The target was the peptidylprolyl isomerase of Paramormyrops kingsleyae: DTVVLQDLALGEGRGVERGDSLEVSYTGYLLQNHVFDSTHGRGKPLRLRLGAGKAVKGLEEGILGLQKGGRRLLVVPPCLGYGSQGIPNLVPANSTLIFETSIGLESTSISILHFIHLLDAFIQSILW

The starting antibody Fv, numbered sequentially along each chain, was: VH: EVQLVQSGAEVKKPGESLKISCKGSGYNFPKLPVGWVRQMPGKGLEWMGIIKALFNLIRYSPSFQGQVTISADKSISTAYLQWSSLKASDTAMYYCARTTSNPTTLALWGRGTLVTVSS VL: QSVLTQPPSVSGAPGQRVTISCTGSSSNIGGGNEVHWYQQLPGTAPKLLIYGNNKRPSGVPDRFSGSKSGTSASLAITGLQAEDEADYYCQSNDDNYLPDLVFGTGTKVTVL

Backbone model:
Amino acid sequence: DTVVLQDLALGEGRGVERGDSLEVSYTGYLLQNHVFDSTHGRGKPLRLRLGAGKAVKGLEEGILGLQKGGRRLLVVPPCLGYGSQGIPNLVPANSTLIFETSIGLESTSISILHFIHLLDAFIQSILW
Amino acid sequence: EVQLVQSGAEVKKPGESLKISCKGSGYNFPKLPVGWVRQMPGKGLEWMGIIKALFNLIRYSPSFQGQVTISADKSISTAYLQWSSLKASDTAMYYCARTTSNPTTLALWGRGTLVTVSS
Amino acid sequence: QSVLTQPPSVSGAPGQRVTISCTGSSSNIGGGNEVHWYQQLPGTAPKLLIYGNNKRPSGVPDRFSGSKSGTSASLAITGLQAEDEADYYCQSNDDNYLPDLVFGTGTKVTVL
Repeated sequence: DTVVLQDLALGEGRGVERGDSLEVSYTGYLLQNHVFDSTHGRGKPLRLRLGAGKAVKGLEEGILGLQKGGRRLLVVPPCLGYGSQGIPNLVPANSTLIFETSIGLESTSISILHFIHLLDAFIQSILW
Repeated sequence: EVQLVQSGAEVKKPGESLKISCKGSGYNFPKLPVGWVRQMPGKGLEWMGIIKALFNLIRYSPSFQGQVTISADKSISTAYLQWSSLKASDTAMYYCARTTSNPTTLALWGRGTLVTVSS
Repeated sequence: QSVLTQPPSVSGAPGQRVTISCTGSSSNIGGGNEVHWYQQLPGTAPKLLIYGNNKRPSGVPDRFSGSKSGTSASLAITGLQAEDEADYYCQSNDDNYLPDLVFGTGTKVTVL
């Protein structure tokens, strides 16, 4: 199983590499467009060292090569997400996860993806 | 060799359950959808539904929603079509077919599984 | 609409041209969705013949061609040969974003 990714906007410079320490902004969705987690709601990015296992495997794999200023959509199969256990009351067992990701702080990403009917059609075209 | 191998012919009585299989080999099974197509004796092709095992995504034709269950087991690269209670009208040839990277194009077909349901 | 309409049969003599129509609606072919064609020789599984309206897979002779216009599509067979005697199905999908497939009713081609 692999993460499926789609760059929504390209950035510049050297992309993220394994071992980098970085800050990641994201919104995570279940397939029904239900937000299960967001750095934007907490008001600060997730700080991590890539490869240390701080984020789900699919998120860490999916942001490899992501450039500053870029935005990337990730579709994460359950085995690279929270698996058969999920997260009680938050992420059901065997859930596919969708992440919109960027490096550092991102001011506008969650509202655009959450509220546009074209986003649902766009997500379906990526899934299949 | 890239192929779909379907389970053997079945002779069943009304009311019995049945699960037929379609094993994909030679490609990344979870990544490409597998569809199921019914062909009743002397009739045309009917799309029943489709599964993308990678994300456990399933779509059914409205004519078959609630009538059959489509599933897959990624660990053995196998898709399934299943009835809980067969009817005589289920007598047909059942094909599985895999898409290309375009999920609407059925490029690779199994040889079919003949299901005969009679009392 | 959950089916594409094809003539039940067409026929031609060897060497002639035959065409098979495939009529859909705004929800499938007319919505910008591609049309694919399958050939089913007697006693065999269907085989992809034309995809993406007009493209031929490797091994399909160039005497088979497809086209699409509006809510309809057409398969043409030129230089008709005895081995072309088979059932032919068009296929599209109902939604632009979902793999909700729709088959045609099928056309038997008879070589006289």

Every structure and binding outcome described here was computed rather than measured.

The first mutant, H:p.Lys52Tyr/H:p.Phe55Leu/L:p.Tyr97Val, was predicted to underperform the starting design by a wide margin (H: and L: mark the heavy and light chains; target residues have no prefix). In CDR-H2, H:Lys52 had hydrogen-bonded to the backbone of Leu127 and Trp128, while H:Phe55 covered a largely hydrophobic patch of Val4, Val75, Pro77, Thr96 and Leu127. L:Tyr97, in CDR-L3, had rested on Ala121. The mutant could not be placed reliably, and no single change could be blamed.

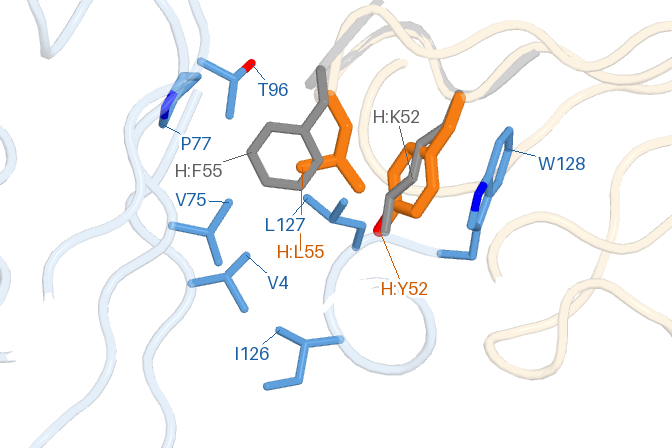
H:p.Phe55Leu/H:p.Lys52Tyr laid onto the earlier pose, with old side chains gray, new ones orange and target residues, including Val75, Leu127 and Trp128, blue. Here and below, any dashes link polar atoms that lie close in one sampled model; a bond that most other predictions lack is treated as absent in the text.

The H:p.Leu54Tyr/H:p.Phe55Trp/H:p.Leu57Ile mutations greatly boosted predicted affinity, and this mutant became the incumbent. H:Tyr54 still lay against Asp1 and Pro77 but added a hydrogen bond to the Thr2 backbone. H:Trp55 kept the whole patch, reached Val76, and made hydrogen bonds to the Leu127 backbone and, through its own backbone, to Thr96. H:Ile57 touched Leu127 and Trp128 as leucine had. Nearby, H:Asn56 gained a bond to the Asn94 backbone, and H:Lys52 lost its bond to Trp128. Larger aromatics with polar groups probably suited this mix of greasy side chains and exposed backbone.

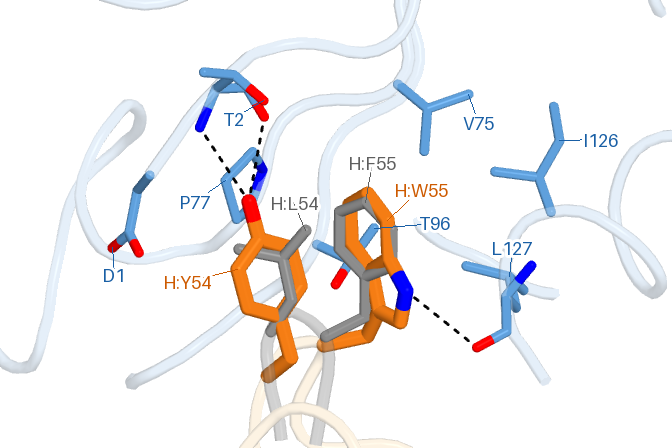
H:p.Phe55Trp/H:p.Leu54Tyr with target Asp1, Thr2, Pro77, Thr96 and Leu127.

With H:p.Tyr54Gln/H:p.Trp55Phe/L:p.Pro99Arg, the antibody was expected to bind far less readily than the incumbent. No trustworthy pose emerged. Both new aromatics had been replaced, and a long, charged side chain stood where L:Pro99 had met Trp128; any of these changes might have hurt.

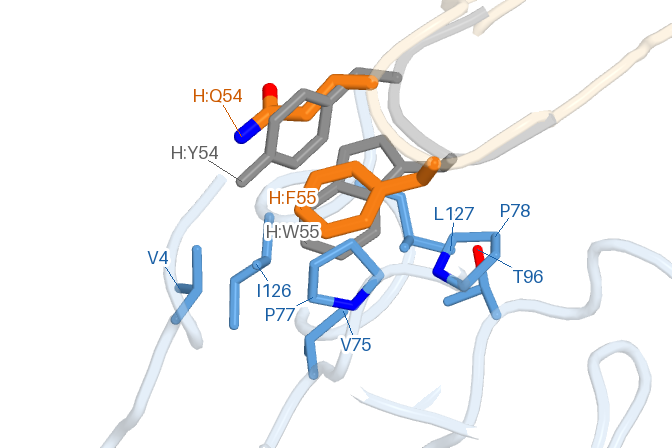
H:p.Trp55Phe/H:p.Tyr54Gln beside target Val4, Val75, Pro77 and Leu127.

Computed affinity following H:p.Ile51Ala turned out far lower, with no dependable pose. H:Ile51 had only grazed Trp128, so its target contacts did not explain the drop.

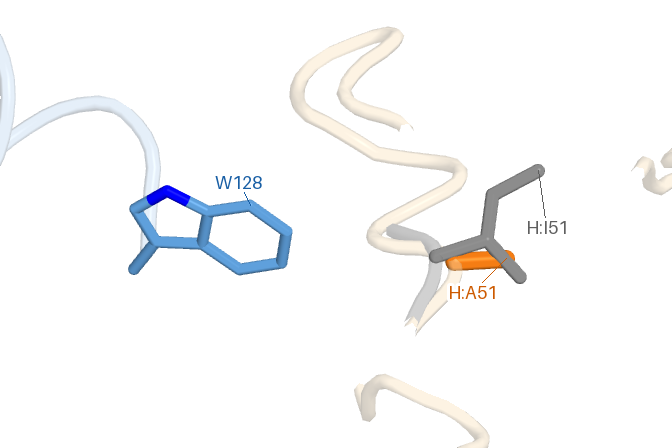
H:p.Ile51Ala laid onto the earlier pose, near target Trp128.

The H:p.Tyr54Leu/H:p.Trp55Tyr/H:p.Ile57Leu mutant fell far short of the incumbent in modelled binding and could not be positioned with confidence. It amounted to the starting design with tyrosine at H:55. The side chain that had bonded to Thr2 was gone, and a phenol may have been a poor substitute for the broader indole on the hydrophobic patch.

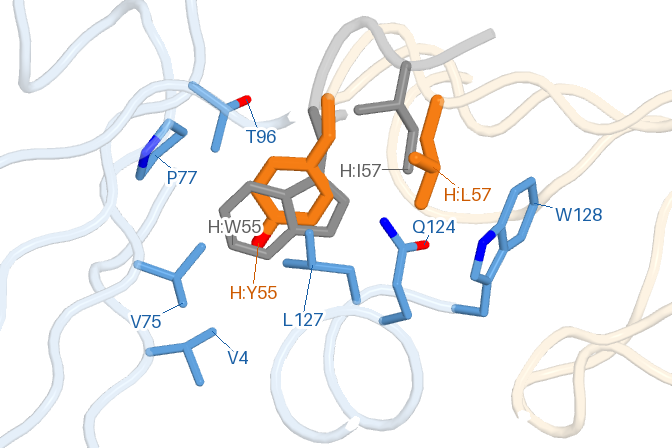
H:p.Trp55Tyr/H:p.Ile57Leu with target Val75, Pro77, Leu127 and Trp128.

The H:p.Pro33Tyr/H:p.Lys52Val/H:p.Arg59Glu mutations severely compromised predicted affinity and left the pose uncertain. H:Pro33 of CDR-H1 and both CDR-H2 residues had pressed against Trp128. Adding bulk, removing the lysine that bonded to the Leu127 backbone and reversing a charge plausibly spoiled the pocket around that tryptophan.

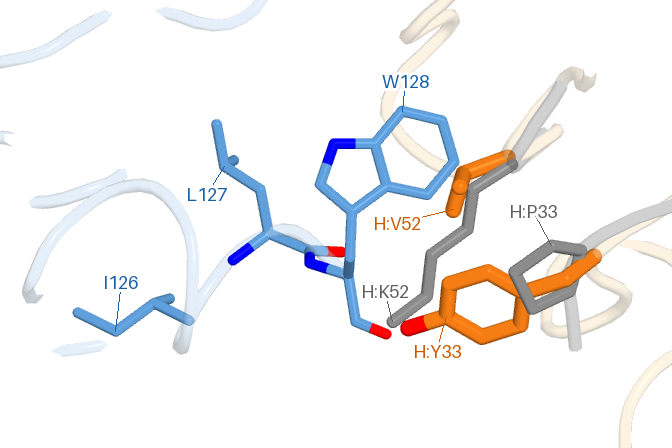
H:p.Pro33Tyr/H:p.Lys52Val laid onto the earlier pose, beside target Ile126, Leu127 and Trp128.

Carrying L:p.Asp94Glu, the antibody was predicted to bind more readily, and it became the incumbent. The mutation lengthened a CDR-L3 side chain by one methylene and kept its charge. Neither residue made a lasting contact with the target, so the interface offered no explanation.

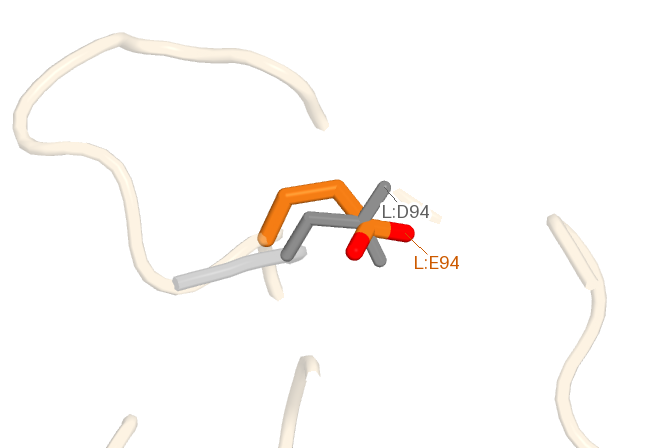
L:p.Asp94Glu, with no target residue close enough to draw.

Modelled affinity after H:p.Trp55Phe alone came out lower. Phenylalanine retained the packing against Val75, Pro77, Thr96 and Leu127 and the backbone bond to Thr96, but lost Val4, Val76 and the hydrogen bond to Leu127. This comparison isolated the tryptophan's contribution, which likely came from both its larger surface and its ring NH.

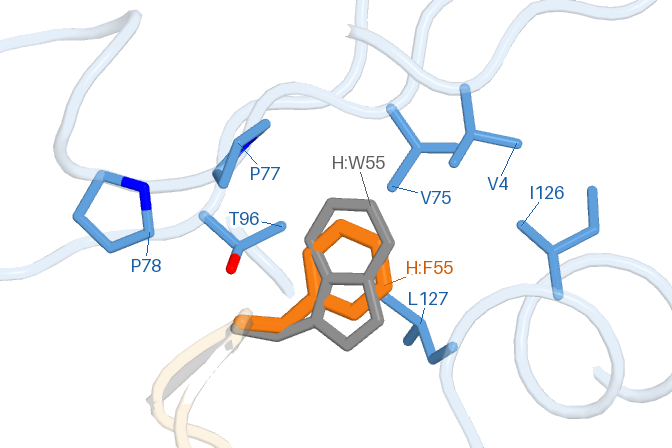
H:p.Trp55Phe among target Val4, Val75, Pro77, Thr96 and Leu127.

The H:p.Lys52Arg/H:p.Asn56Gly/L:p.Tyr97Phe mutant trailed the incumbent badly in predicted binding. Arginine bonded to the backbone of Ile126 as well as Leu127, but glycine gave up the bond to Asn94, and L:Phe97 only brushed Ala121 and Gln124, where tyrosine had packed. The bond from H:Trp55 to Leu127 also vanished, as did the salt bridge from framework H:Lys74 to Asp1. These losses apparently outweighed what arginine added.

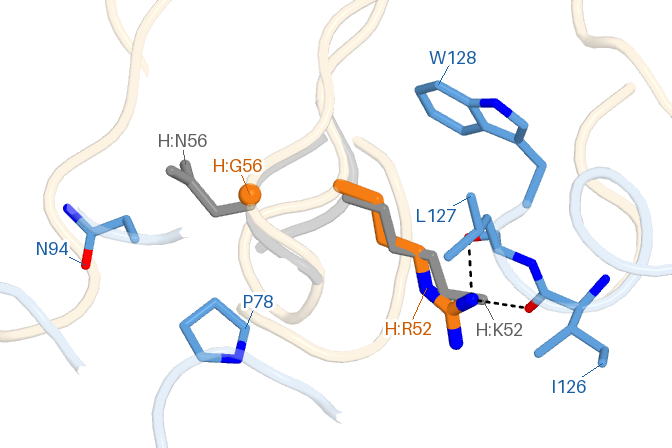
H:p.Lys52Arg/H:p.Asn56Gly with target Asn94, Ile126, Leu127 and Trp128.

The H:p.Ile51Ala mutation, now on the L:Glu94 background, again cut predicted affinity sharply and gave no reliable pose. Since the isoleucine scarcely reached Trp128, the effect may have been indirect, perhaps through the shape of CDR-H2 in this sequence context.

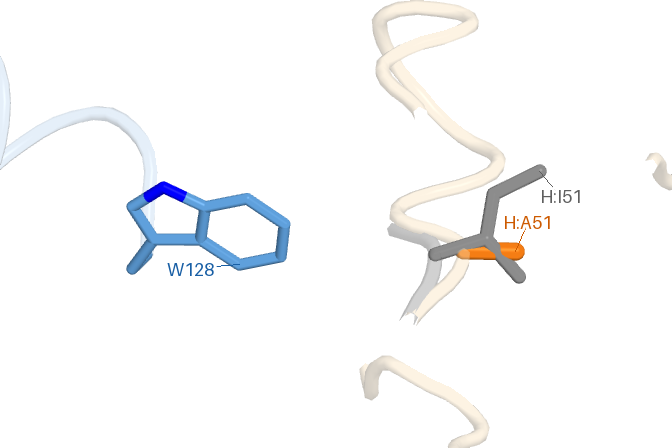
H:p.Ile51Ala and target Trp128, with the mutant laid onto the earlier pose.

With H:p.Trp55Phe/L:p.Tyr97Ser/L:p.Leu98Gly, the antibody was expected to bind less readily. H:Phe55 again forfeited Val4, Val76 and the bond to Leu127. L:Ser97 left Ala121 but stayed on Gln124 and hydrogen-bonded to Asp120, while L:Gly98 kept little of leucine's contact with Gln124. The setback resembled that of H:p.Trp55Phe alone, suggesting that the light-chain pair mattered less here.

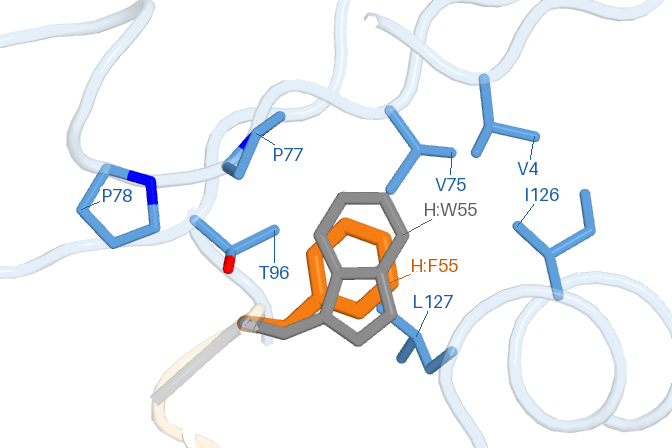
H:p.Trp55Phe near target Val4, Val75, Pro77 and Leu127.

Computed affinity following H:p.Pro33Ala/H:p.Trp55Leu/H:p.Ile58Thr proved far lower, and the pose was unresolved. H:Pro33 had leaned on Trp128, which H:Ile58 hardly touched. Leucine lacks both the broad face and the NH of an indole, making H:55 a reasonable suspect, although the other mutations could have contributed.

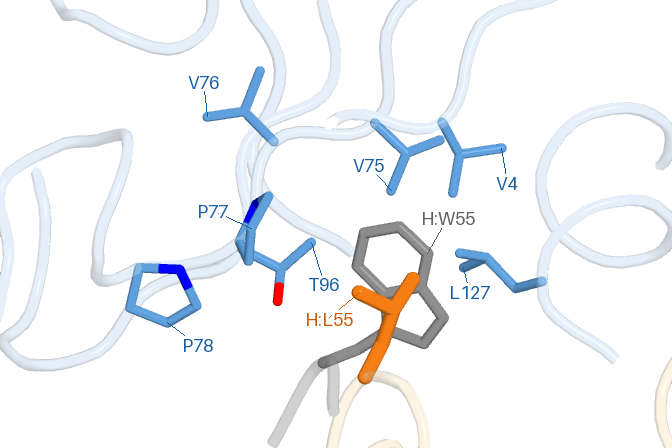
H:p.Trp55Leu with target Val4, Val75, Val76, Pro77 and Leu127.

The H:p.Tyr54Leu/H:p.Trp55Tyr/H:p.Ile57Leu mutant, remade with L:Glu94 present, was again predicted to underperform the incumbent severely, with no convincing pose. The light-chain gain evidently could not offset changing the residues that spanned the target from Asp1 to Trp128.

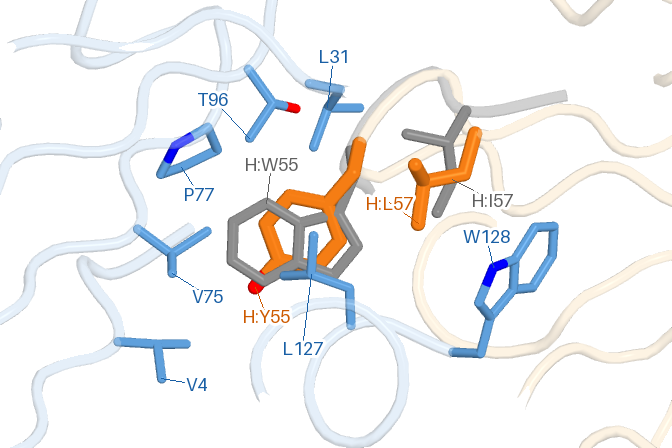
H:p.Trp55Tyr/H:p.Ile57Leu beside target Leu31, Val75, Leu127 and Trp128.

The H:p.Pro103Thr/L:p.Tyr97Ser/L:p.Leu98Gly mutations greatly weakened modelled affinity, and the antibody found no settled position. H:Pro103, in CDR-H3, had sat against Trp128, and the light-chain pair against the helical Ala121 and Gln124. That same pair of mutations had earlier allowed a defined pose, which cast suspicion on losing the rigid proline ring, though it was never changed alone.

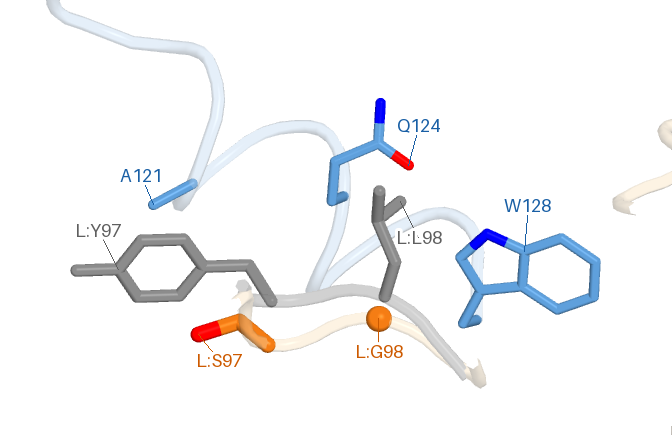
L:p.Tyr97Ser/L:p.Leu98Gly laid onto the earlier pose, with target Ala121, Gln124 and Trp128.

Bearing H:p.Pro30Ala/H:p.Ile51Ala/H:p.Ile58Arg, the antibody was predicted to bind more readily and became the incumbent. The contacts did not show why: H:30, in CDR-H1, still made no steady contact, H:51 and H:58 still only skimmed Trp128, and H:Asn56 lost its packing against Asn94 while keeping the hydrogen bond. H:p.Ile51Ala had twice fared very poorly alone, so one or both companions presumably altered what the loop could tolerate.

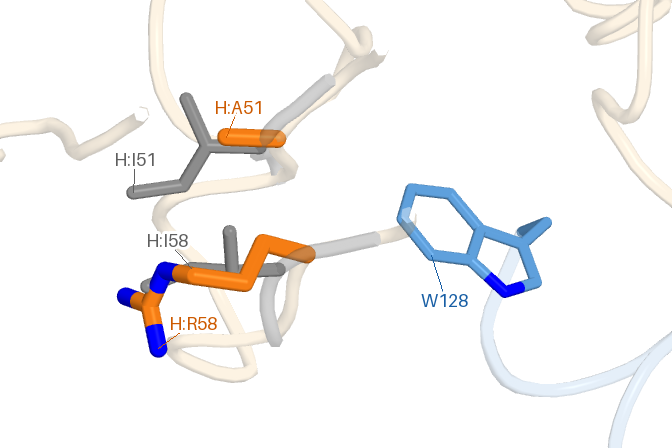
H:p.Ile51Ala/H:p.Ile58Arg near target Trp128.

Predicted affinity after H:p.Trp55Leu/H:p.Asn56Asp/L:p.Leu98Gly turned out far lower. The mutations removed the indole from the hydrophobic patch, put an acid in place of the amide that had bonded to the Asn94 backbone, and deleted the side chain touching Gln124. Like every mutant with leucine at H:55, this one had no credible pose, though each carried other changes too.

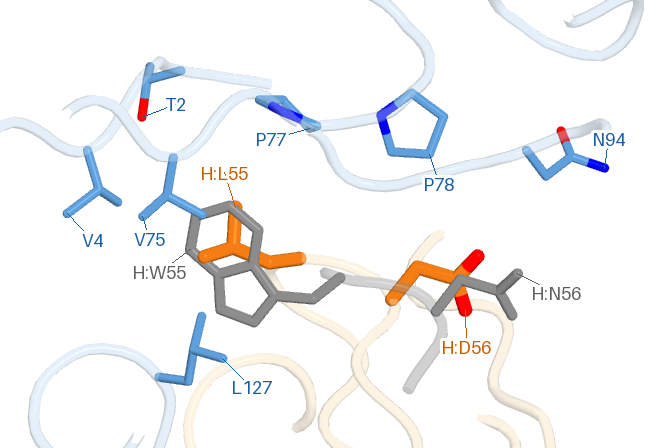
H:p.Trp55Leu/H:p.Asn56Asp with target Val4, Val75, Pro77, Asn94 and Leu127.

The best design was therefore H:p.Pro30Ala/H:p.Ile51Ala/H:p.Leu54Tyr/H:p.Phe55Trp/H:p.Leu57Ile/H:p.Ile58Arg/L:p.Asp94Glu, which had a confidently modelled interface and far better predicted binding than the start. Its sequence was: VH: EVQLVQSGAEVKKPGESLKISCKGSGYNFAKLPVGWVRQMPGKGLEWMGIAKAYWNIRRYSPSFQGQVTISADKSISTAYLQWSSLKASDTAMYYCARTTSNPTTLALWGRGTLVTVSS VL: QSVLTQPPSVSGAPGQRVTISCTGSSSNIGGGNEVHWYQQLPGTAPKLLIYGNNKRPSGVPDRFSGSKSGTSASLAITGLQAEDEADYYCQSNEDNYLPDLVFGTGTKVTVL

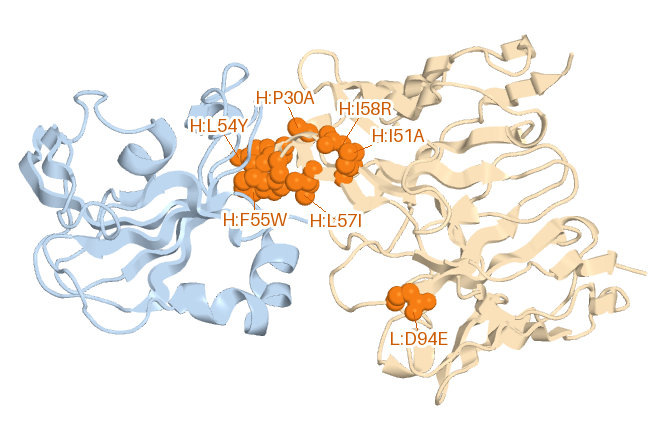
The final complex, with the target pale blue, the antibody pale orange and side chains that differ from the start as orange spheres.

The predictions favored an interface led by CDR-H2. The clearest preference was for tryptophan at H:55, covering the patch around Val4, Val75 and Pro77 while bonding to the Leu127 backbone. Alongside it, though never tested singly, were hydrogen-bond donors for exposed target backbone at H:Lys52, H:Tyr54 and H:Asn56. Trp128 was enclosed by the rings of H:Pro33, H:Pro103 and L:Pro99, the aliphatic H:Ile50 and H:Ile57, and the long side chains of H:Lys52 and H:Arg59. At the edges, H:Lys74 supplied a positive charge for Asp1, and L:Tyr97 and L:Leu98 lay on the helix.

The predictions disfavored smaller side chains at H:55, combinations that replaced the prolines around Trp128 or stripped the backbone hydrogen bonds, and alanine at H:51 on its own. They also rewarded some changes with little or no target contact, whose value had to be judged in the context of the whole sequence.